The target is the TetR-like C-terminal domain-containing protein from Nocardia fluminea, and the binder is a nanobody of 118 residues. No laboratory measurement enters this account: the structures and the binding effects are all computational predictions. Residues are numbered sequentially along each chain shown, so the nanobody numbers follow no antibody scheme.

Target sequence: MLARPEPTGDLRADLLTELTATRAMLHEPATEQGMRVMIERAAVDPKFAEVKQALYRSGTSAARTTLTEAVARGDLPAELDVDLAIDQLHGPLFFRRLVANRTFDLDYVRAVLDDFLRIHSPKHPRQQGTS

Starting nanobody sequence: EVQLVESGGGLVQPGGSLRLSCTASGMTSFFNSMGWYRQAPGNQRELAATILLYILITYADSVKGRFTISRDKNTVYLQMNSLKPEDTAVYYCHLELFGLGPKDKEYWGQGTQVTVSS

Co-folded model of the target and the binder:
């Protein structure tokens, strides 16, 4: 399994590693062009659709493992919709690069990741202030 | 420019093995198919094996179970085992680049001779 990052058990760090690799892939010209062709061909050709689905599973497998292990540790809610989480983490990157035709840097990746973590982190009770 | 560099042909006895390799350079698209076609004297060029983007492998029926295609980045390999006289042919590396626009681009190697005879 080439490209699979070594998990550290730190949810933010592990996801940042994954999304940083995704950013690099989206900014590599041959890979970016190949993704556009794959999306176009997969819509009408079953062989390309089969290959695209295999690439999707392979390309999201590390993030999926990181998310499921974080749920098991209690770092994410037990009822997390993992498919939605994958979309929330990757969607903004793919949309900006492939639909909006814009480049983006690591600050954009961090913003996407930090918003995801804010939305899905388990909340702990805080002491109420007096009113 | 795209270039294909082939190696690995030769003369072998029936039942023997050979391994072909082909390295592609100058590719402008990650999304491609690489593989091998062969042409015996007096025959049409025919598919032996292809691999679409490291994932989807196709073999001609005549070579299934005896030939194995594999790929490492831009190099494709054809391991040919249990060779028969019927496998005697020129083997051509084939590359198809899938691009946006009206036509895909395809490229052929110069060919390497494989001869199986006792």
């Amino acid at each position: 399994m080439l490209a699979r990052p070594e998990p550290t058990g730190d949810l933010r760090a592990d996801l940042l590693t994954e999304l940083t690799a995704t950013r690099a892939m989206l900014h590599e010209p041959a890979t970016e062009q190949g993704m556009r062709v794959m999306i176009e061909r997969a819509a009408v050709d079953p062989k390309f659709a089969e290959v695209k689905q295999a690439l999707y599973r392979s390309g999201t497998s590390a993030a999926r493992t990181t998310l499921t292990e974080a749920v098991a540790r209690g770092d994410l809610p037990a009822e997390l919709d993992v498919d939605l989480a994958i979309d929330q983490l990757h969607g903004p990157l793919f949309f900006r690069r492939l639909v909006a035709n814009r480049t983006f840097d690591l600050d954009y990746v961090r913003a996407v990741l930090d918003d995801f973590l804010r939305i899905h982190s388990p909340k702990h009770p805080r002491q109420q202030g007096t009113s | 420019e795209v270039q294909l560099v082939e190696s690995g042909g030769g003369l072998v006895q029936p039942g023997g093995s050979l391994r072909l390799s082909c390295t592609a350079s100058g590719m402008t698209s990650f999304f491609n198919s690489m593989g091998w076609y062969r042409q015996a004297p007096g025959n049409q060029r025919e598919l032996a094996a292809t691999i679409l983007l490291y994932i989807l492998i196709t073999y001609a029926d005549s070579v299934k179970g005896r030939f194995t295609i594999s790929r490492d980045k831009n190099t494709v390999y054809l391991q040919m085992n249990s060779l028969k006289p019927e496998d005697t042919a020129v083997y051509y590396c084939h590359l198809e680049l899938f691009g946006l626009g009206p036509k895909d681009k395809e490229y052929w190697g110069q060919g390497t001779q494989v001869t199986v005879s006792s």

In the starting model the nanobody sits on a helical surface of the target, roughly residues 30 to 55. From CDR1, Phe30 packs on the target's Thr31 and Gly34, while Phe31 reaches Gly34, Val37, Met38 and Phe48. CDR2 contributes a greasy group: Leu52, Leu53, Ile55 and Leu56 all touch the target's Val51, with Ile55 also on Ala54 and Leu55, Leu53 also on Leu55, and Leu56 also on Lys47. In CDR3, Phe98 packs on Arg41 and Phe48, Leu100 packs on Val37, Gly99 hydrogen-bonds to Arg41 through its backbone, and Asp104 forms a salt bridge with the same arginine. This design is the first template; a variant replaces it only when its computed binding is better.

The first variant carries F31G in CDR1 and L52R in CDR2. Computed binding goes down, and the template stays. In the template, Phe31 fills a pocket-like cluster of target residues and Leu52 rests on Val51; in the variant neither new residue is placed with confidence. A likely reason is that glycine has no side chain with which to replace the phenylalanine's nonpolar contacts, though the two substitutions are not separated.

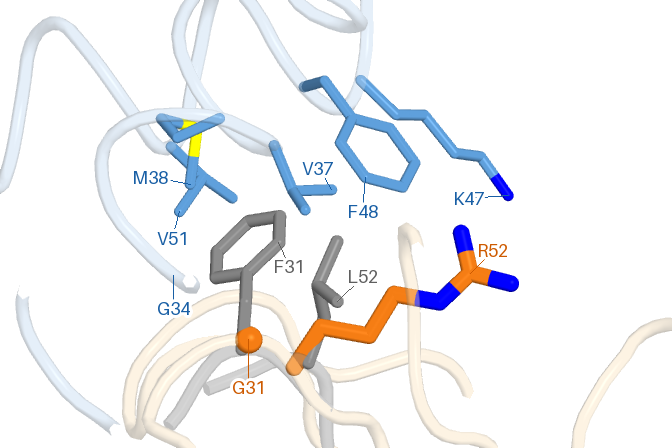
F31G and L52R laid onto the earlier design's pose, with old side chains gray, new ones orange and target residues, including Val37, Phe48 and Val51, blue. The close-ups each come from a single predicted structure, whose polar contacts are dashed; only those that persist from model to model count as bonds in the text.

Next come F30W in CDR1 and L56R in CDR2. The pair is predicted to improve binding, so both substitutions enter the template. Trp30 keeps Thr31 and Gly34, adds packing on the target's Ala30, Met35 and Leu55, and its side chain hydrogen-bonds to the backbone of Ala30 and Thr31. Arg56 gives up Val51 but keeps Lys47 and gains a salt bridge with Glu50, while Leu53 loses Val51. The larger aromatic ring and the new charge pairing probably both suit this surface, but their shares are unknown.

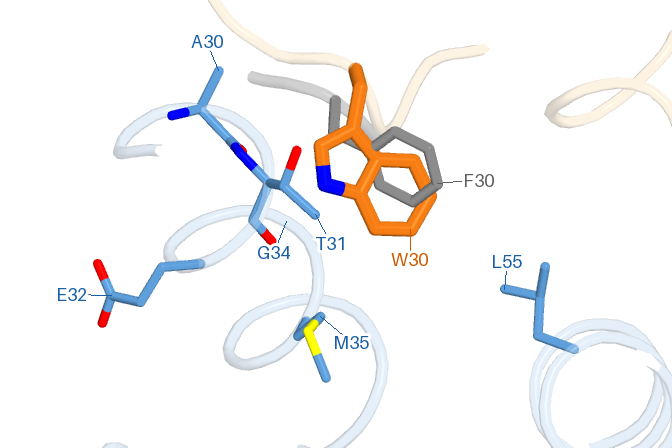
F30W beside the target's Ala30, Thr31, Gly34, Met35 and Leu55.

Y54E and I57P, both in CDR2, are then placed on the new template. Computed binding is essentially unchanged, and neither is carried forward. Tyr54 only grazes the target's Leu55 and Glu54 loses even that; position 57 has no steady contact before or after. Such peripheral positions plausibly have little to lose.

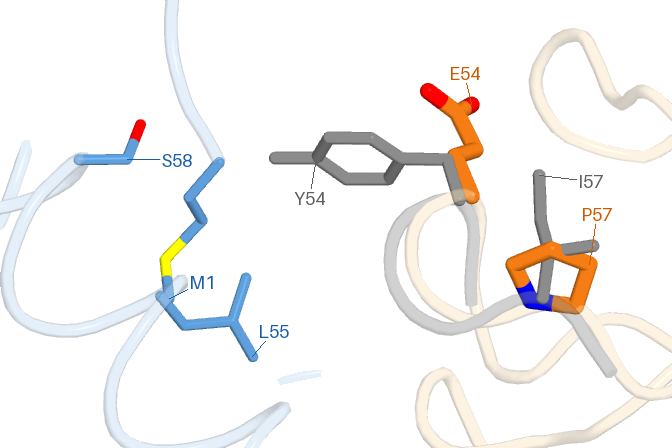
Y54E and I57P, with the target's Met1, Leu55 and Ser58 drawn.

The following variant has W30H and R56L. It is predicted to impair binding, and the template keeps Trp30 and Arg56. His30 holds no steady contact, so the tryptophan's packing and hydrogen bonds all disappear. Leu56 packs on Lys47, Glu50 and Val51 but cannot form the salt bridge with Glu50. Leu53 regains Val51 as Ile55 loses it. The loss of aromatic surface and of a charge pair is consistent with the result, without showing which matters more.

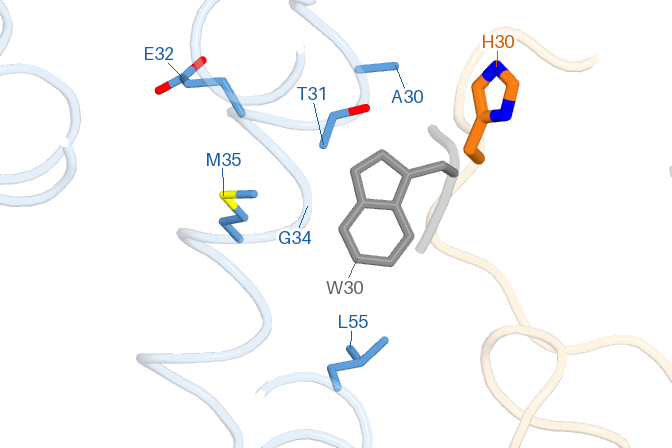
W30H beside the target's Ala30, Thr31, Gly34, Met35 and Leu55.

Positions 30 and 56 change together again, as W30F and R56W. Computed binding falls sharply, and the template is retained. Neither Phe30 nor Trp56 receives a confident placement, so there are no reliable new contacts to compare. What can be said is that phenylalanine lacks the polar ring nitrogen of tryptophan, and tryptophan lacks the positive charge that pairs Arg56 with the target's Glu50; either could contribute.

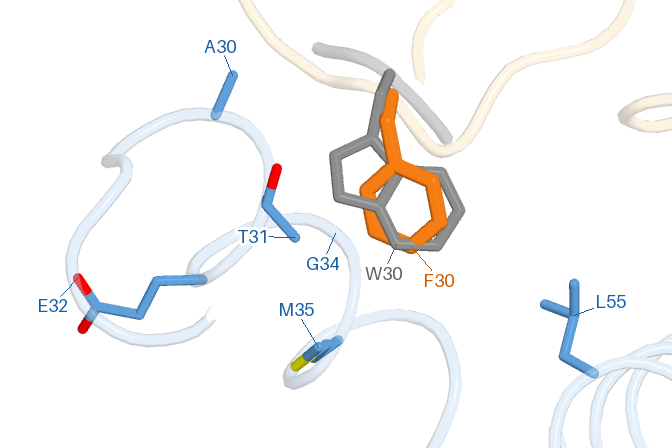
W30F with the target's Ala30, Thr31, Gly34, Met35 and Leu55.

L52T and L53I alter neighbouring CDR2 residues. Computed binding goes down, and both leucines remain. In the template Leu52 packs on the target's Phe48 and Val51; Thr52 merely skims Val51. Ile53, by contrast, keeps Leu55 and gains Val51. Elsewhere Arg56 gains Val51, Leu100 exchanges Arg36 for Glu40, and Trp30 loses Ala30. The smaller, more polar threonine is the likelier weak point, but this remains an inference from a double change.

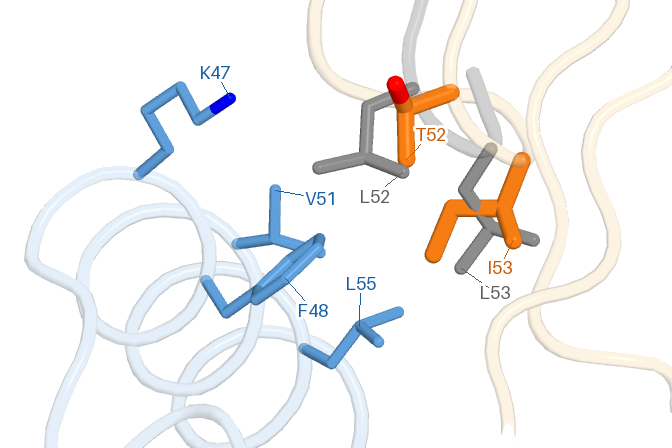
L52T and L53I near the target's Lys47, Phe48, Val51 and Leu55.

S29L in CDR1 is combined with I55N in CDR2. The predicted loss of binding is large, and the template is unchanged. Ser29 only brushes the target's Ala30, whereas Ile55 packs on Val51, Ala54 and Leu55. Neither replacement is confidently positioned. Asparagine is polar and poorly matched to that nonpolar trio, which may account for much of the loss, although S29L cannot be excluded.

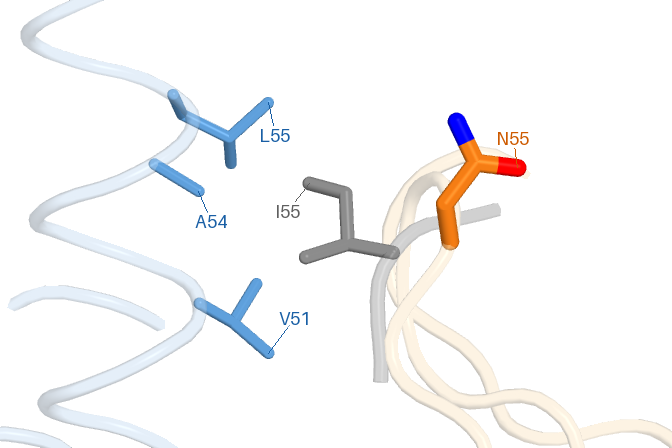
I55N laid onto the earlier design's pose, with the target's Val51, Ala54 and Leu55.

Y54F in CDR2 and G101D in CDR3 form the next variant. It is predicted to impair binding, and neither substitution is kept. Phe54 actually packs more firmly on the target's Leu55 than Tyr54 does. Gly101, which lies lightly against Glu40 and Arg41, becomes an aspartate without steady contact. Negative charge close to the target's Glu40 may be unfavourable, but the pairing leaves this open.

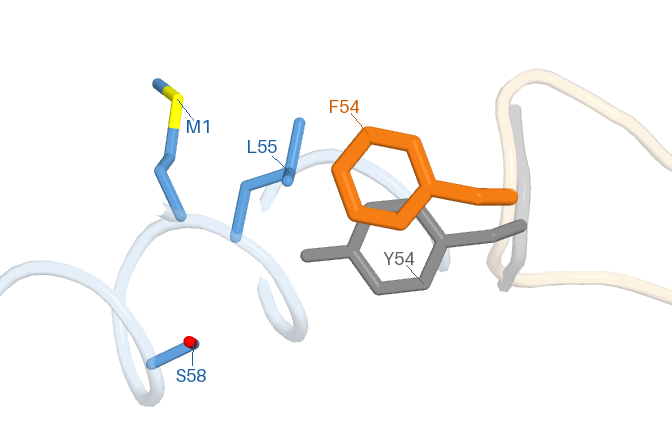
Y54F with the target's Met1, Leu55 and Ser58.

L52I is now paired with G99Q in CDR3. Computed binding goes up, and both substitutions join the template. Ile52 retains the target's Phe48 and Val51 and adds packing on Lys47. Gln99 keeps the hydrogen bond to Arg41, which comes from its backbone and so does not depend on the new side chain. The extra nonpolar contact at position 52 offers a modest explanation; any separate effect of Gln99 is not visible in the contacts.

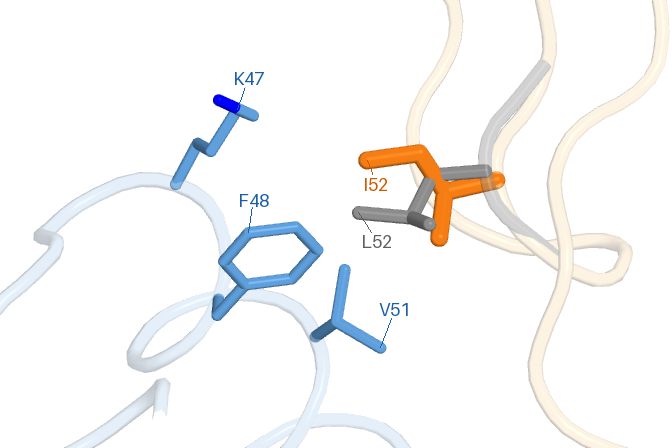
L52I beside the target's Lys47, Phe48 and Val51.

T58D and E106H follow, one at the end of CDR2 and one in CDR3. The prediction barely moves, and the template stays as it is. Neither position steadily touches the target before or after the change, so even substitutions that alter charge have no direct partner to gain or lose.

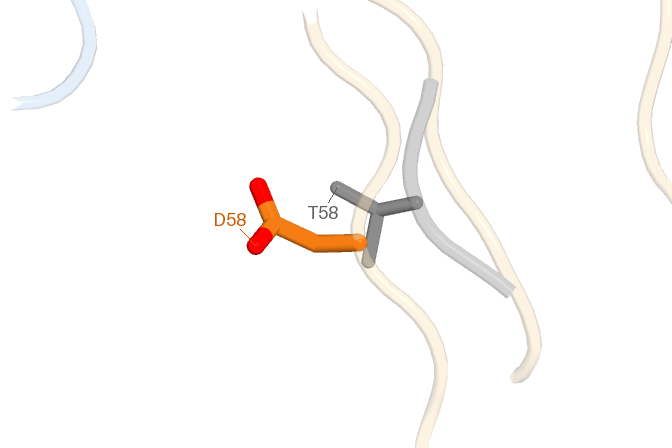
T58D, with no target residue close enough to be drawn.

The next variant carries F31K and D104W. Computed binding drops by a large margin, and both original residues are retained. Phe31 packs on the target's Gly34, Val37, Met38 and Phe48, and Asp104 has its salt bridge with Arg41; the model places neither replacement with confidence. Lysine brings charge to a largely nonpolar site, and tryptophan cannot pair with the arginine's charge. Both changes plausibly hurt, in unknown proportion.

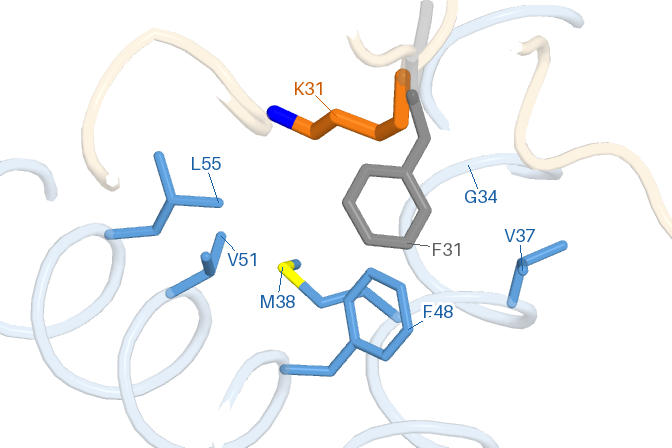
F31K laid onto the earlier design's pose, with target residues including Val37, Met38 and Phe48.

F31V and I55L both exchange one nonpolar residue for another. Even so, the variant is predicted to bind much less well, and the template holds. Val31 and Leu55 of the binder lack confident placements, where Phe31 and Ile55 had made seven residue contacts between them. Valine is smaller than phenylalanine and not aromatic, which may leave the first site underfilled. For I55L, size and polarity hardly change, so the contacts give no clear reason for any contribution.

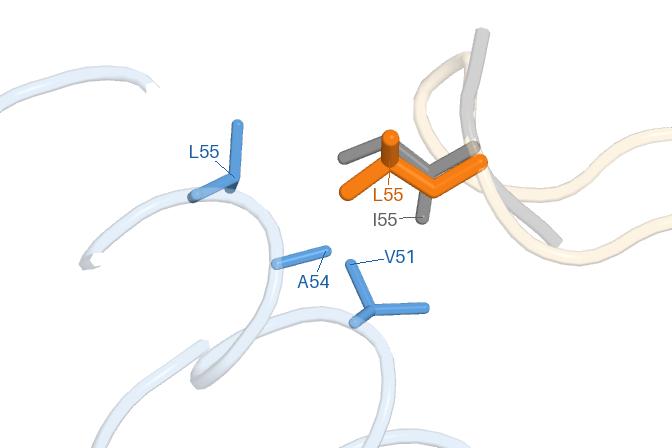
I55L laid onto the earlier design's pose, with the target's Val51, Ala54 and Leu55.

R56W returns, this time with L100N in CDR3. Computed binding goes down, and Arg56 and Leu100 stay. Trp56 still packs on the target's Lys47 and Glu50, but the salt bridge to Glu50 and the contact with Val51 are gone. Asn100 keeps Val37 and loses Arg36. Tyr54 gains packing on Leu55, evidently without compensating. The missing charge pair is one reasonable cause, the more polar residue at 100 another.

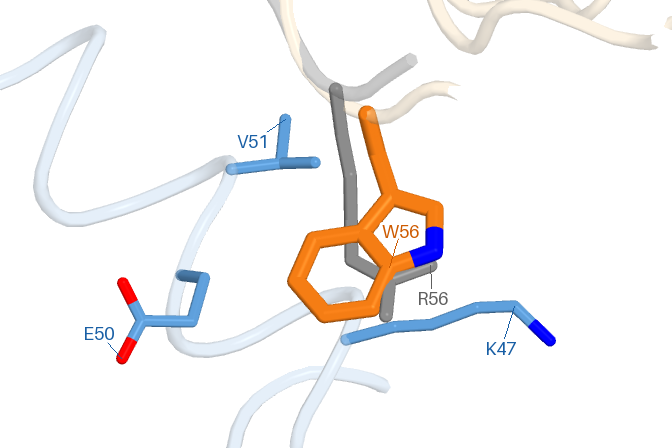
R56W near the target's Lys47, Glu50 and Val51.

Y54L and F98I are introduced together. The variant is predicted to impair binding, and neither is carried forward. Leu54 loses the light touches of Tyr54 on the target's Leu55 and Ser58. Ile98, however, keeps Phe48 and adds Arg41, and Trp30 recovers its hydrogen bonds to the backbone of Ala30 and Thr31. On contacts alone the variant looks no poorer, so the result is not explained by them.

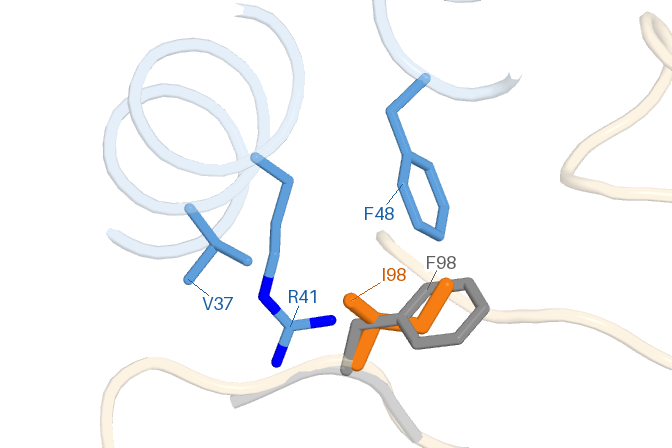
F98I beside the target's Val37, Arg41 and Phe48.

F98W and L100F enlarge two CDR3 side chains. Computed binding goes down, and the template keeps Phe98 and Leu100. Trp98 packs on the target's Arg41 as well as Phe48, Phe100 adds Gln33 to Arg36 and Val37, and Tyr54 gains Leu55. More contacts thus accompany a poorer prediction. The added bulk may carry a cost that a contact list does not show.

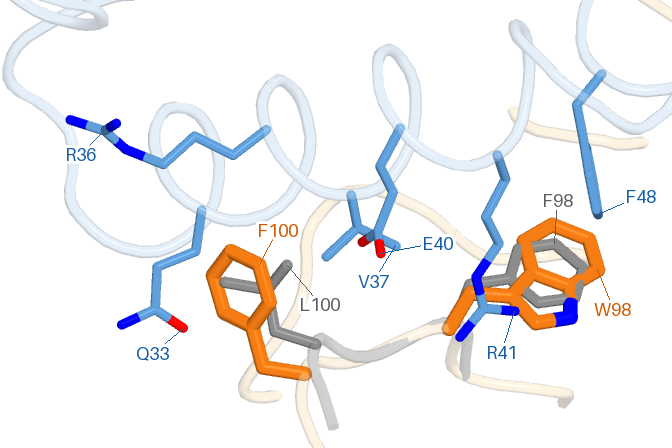
F98W and L100F among target residues including Gln33, Arg36, Val37, Arg41 and Phe48.

R56M is paired with L100G. Computed binding goes down once more, and the template is untouched. Met56 packs on the same three target residues as Arg56, namely Lys47, Glu50 and Val51, but being uncharged it forms no salt bridge. Gly100 retains only faint contact with Val37 and Glu40, and Ile55 loses Val51. Lost charge pairing and lost side-chain packing both fit the decline.

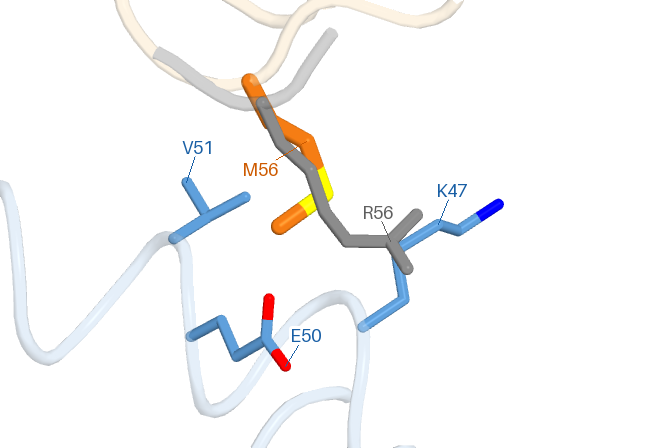
R56M near the target's Lys47, Glu50 and Val51.

Four substitutions arrive at once: T28D in CDR1, with P102G, K103N and K105I in CDR3. Together they are predicted to improve binding, and all four enter the template. Asp28 touches the target's Ala30 as lightly as Thr28 did, Gly102 just reaches Arg41, and positions 103 and 105 remain without steady contact. The clearer gains are indirect: Leu100 adds packing on Glu40, and the backbone of Gly101 hydrogen-bonds to that residue. Perhaps the altered loop settles better, but no single substitution can be credited.

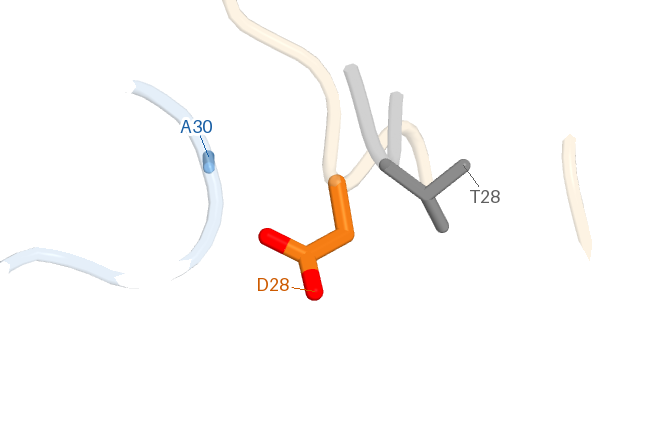
T28D beside the target's Ala30.

This last template is the overall best, and its computed binding is far better than that of the starting design. It carries T28D, F30W, L52I, L56R, G99Q, P102G, K103N and K105I, and its interface is modelled with moderate confidence.

Final nanobody sequence: EVQLVESGGGLVQPGGSLRLSCTASGMDSWFNSMGWYRQAPGNQRELAATIILYIRITYADSVKGRFTISRDKNTVYLQMNSLKPEDTAVYYCHLELFQLGGNDIEYWGQGTQVTVSS

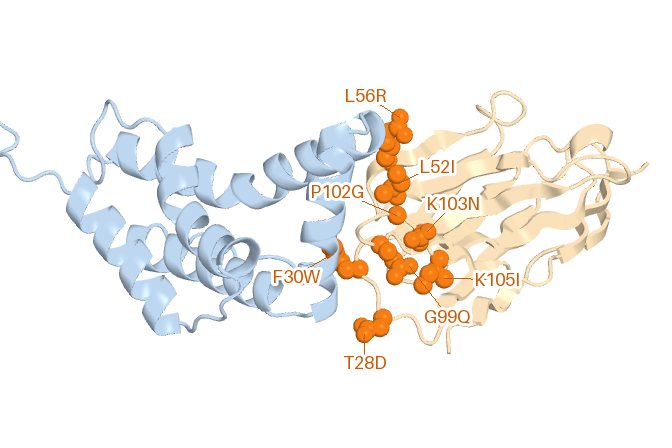
The whole final complex, with the target pale blue, the binder pale orange and the side chains that differ from the start shown as orange spheres.

Taken together, the predictions favor a binder that covers the target's nonpolar helical surface and pairs with the charges around it. At position 31 they favor phenylalanine against Val37, Met38 and Phe48: glycine, lysine and valine all accompany losses, though always beside a second change. Position 30 favors tryptophan over phenylalanine or histidine, tested only alongside changes at 56. Position 56 favors arginine, facing the target's Glu50; leucine, tryptophan and methionine all do worse in their combinations, even where packing survives. A branched nonpolar residue suits 52 and 55, with isoleucine in the final design at both, while threonine or arginine at 52 and asparagine at 55 are best avoided. In CDR3, Phe98 and Leu100 are best left alone, since smaller, larger or more polar replacements come with poorer predictions, not always for visible reasons. Asp104 is worth keeping for its salt bridge with Arg41, and an aspartate at 101, near Glu40, looks risky. Positions 57, 58 and 106 appear tolerant of the changes seen here, and offer little direct leverage.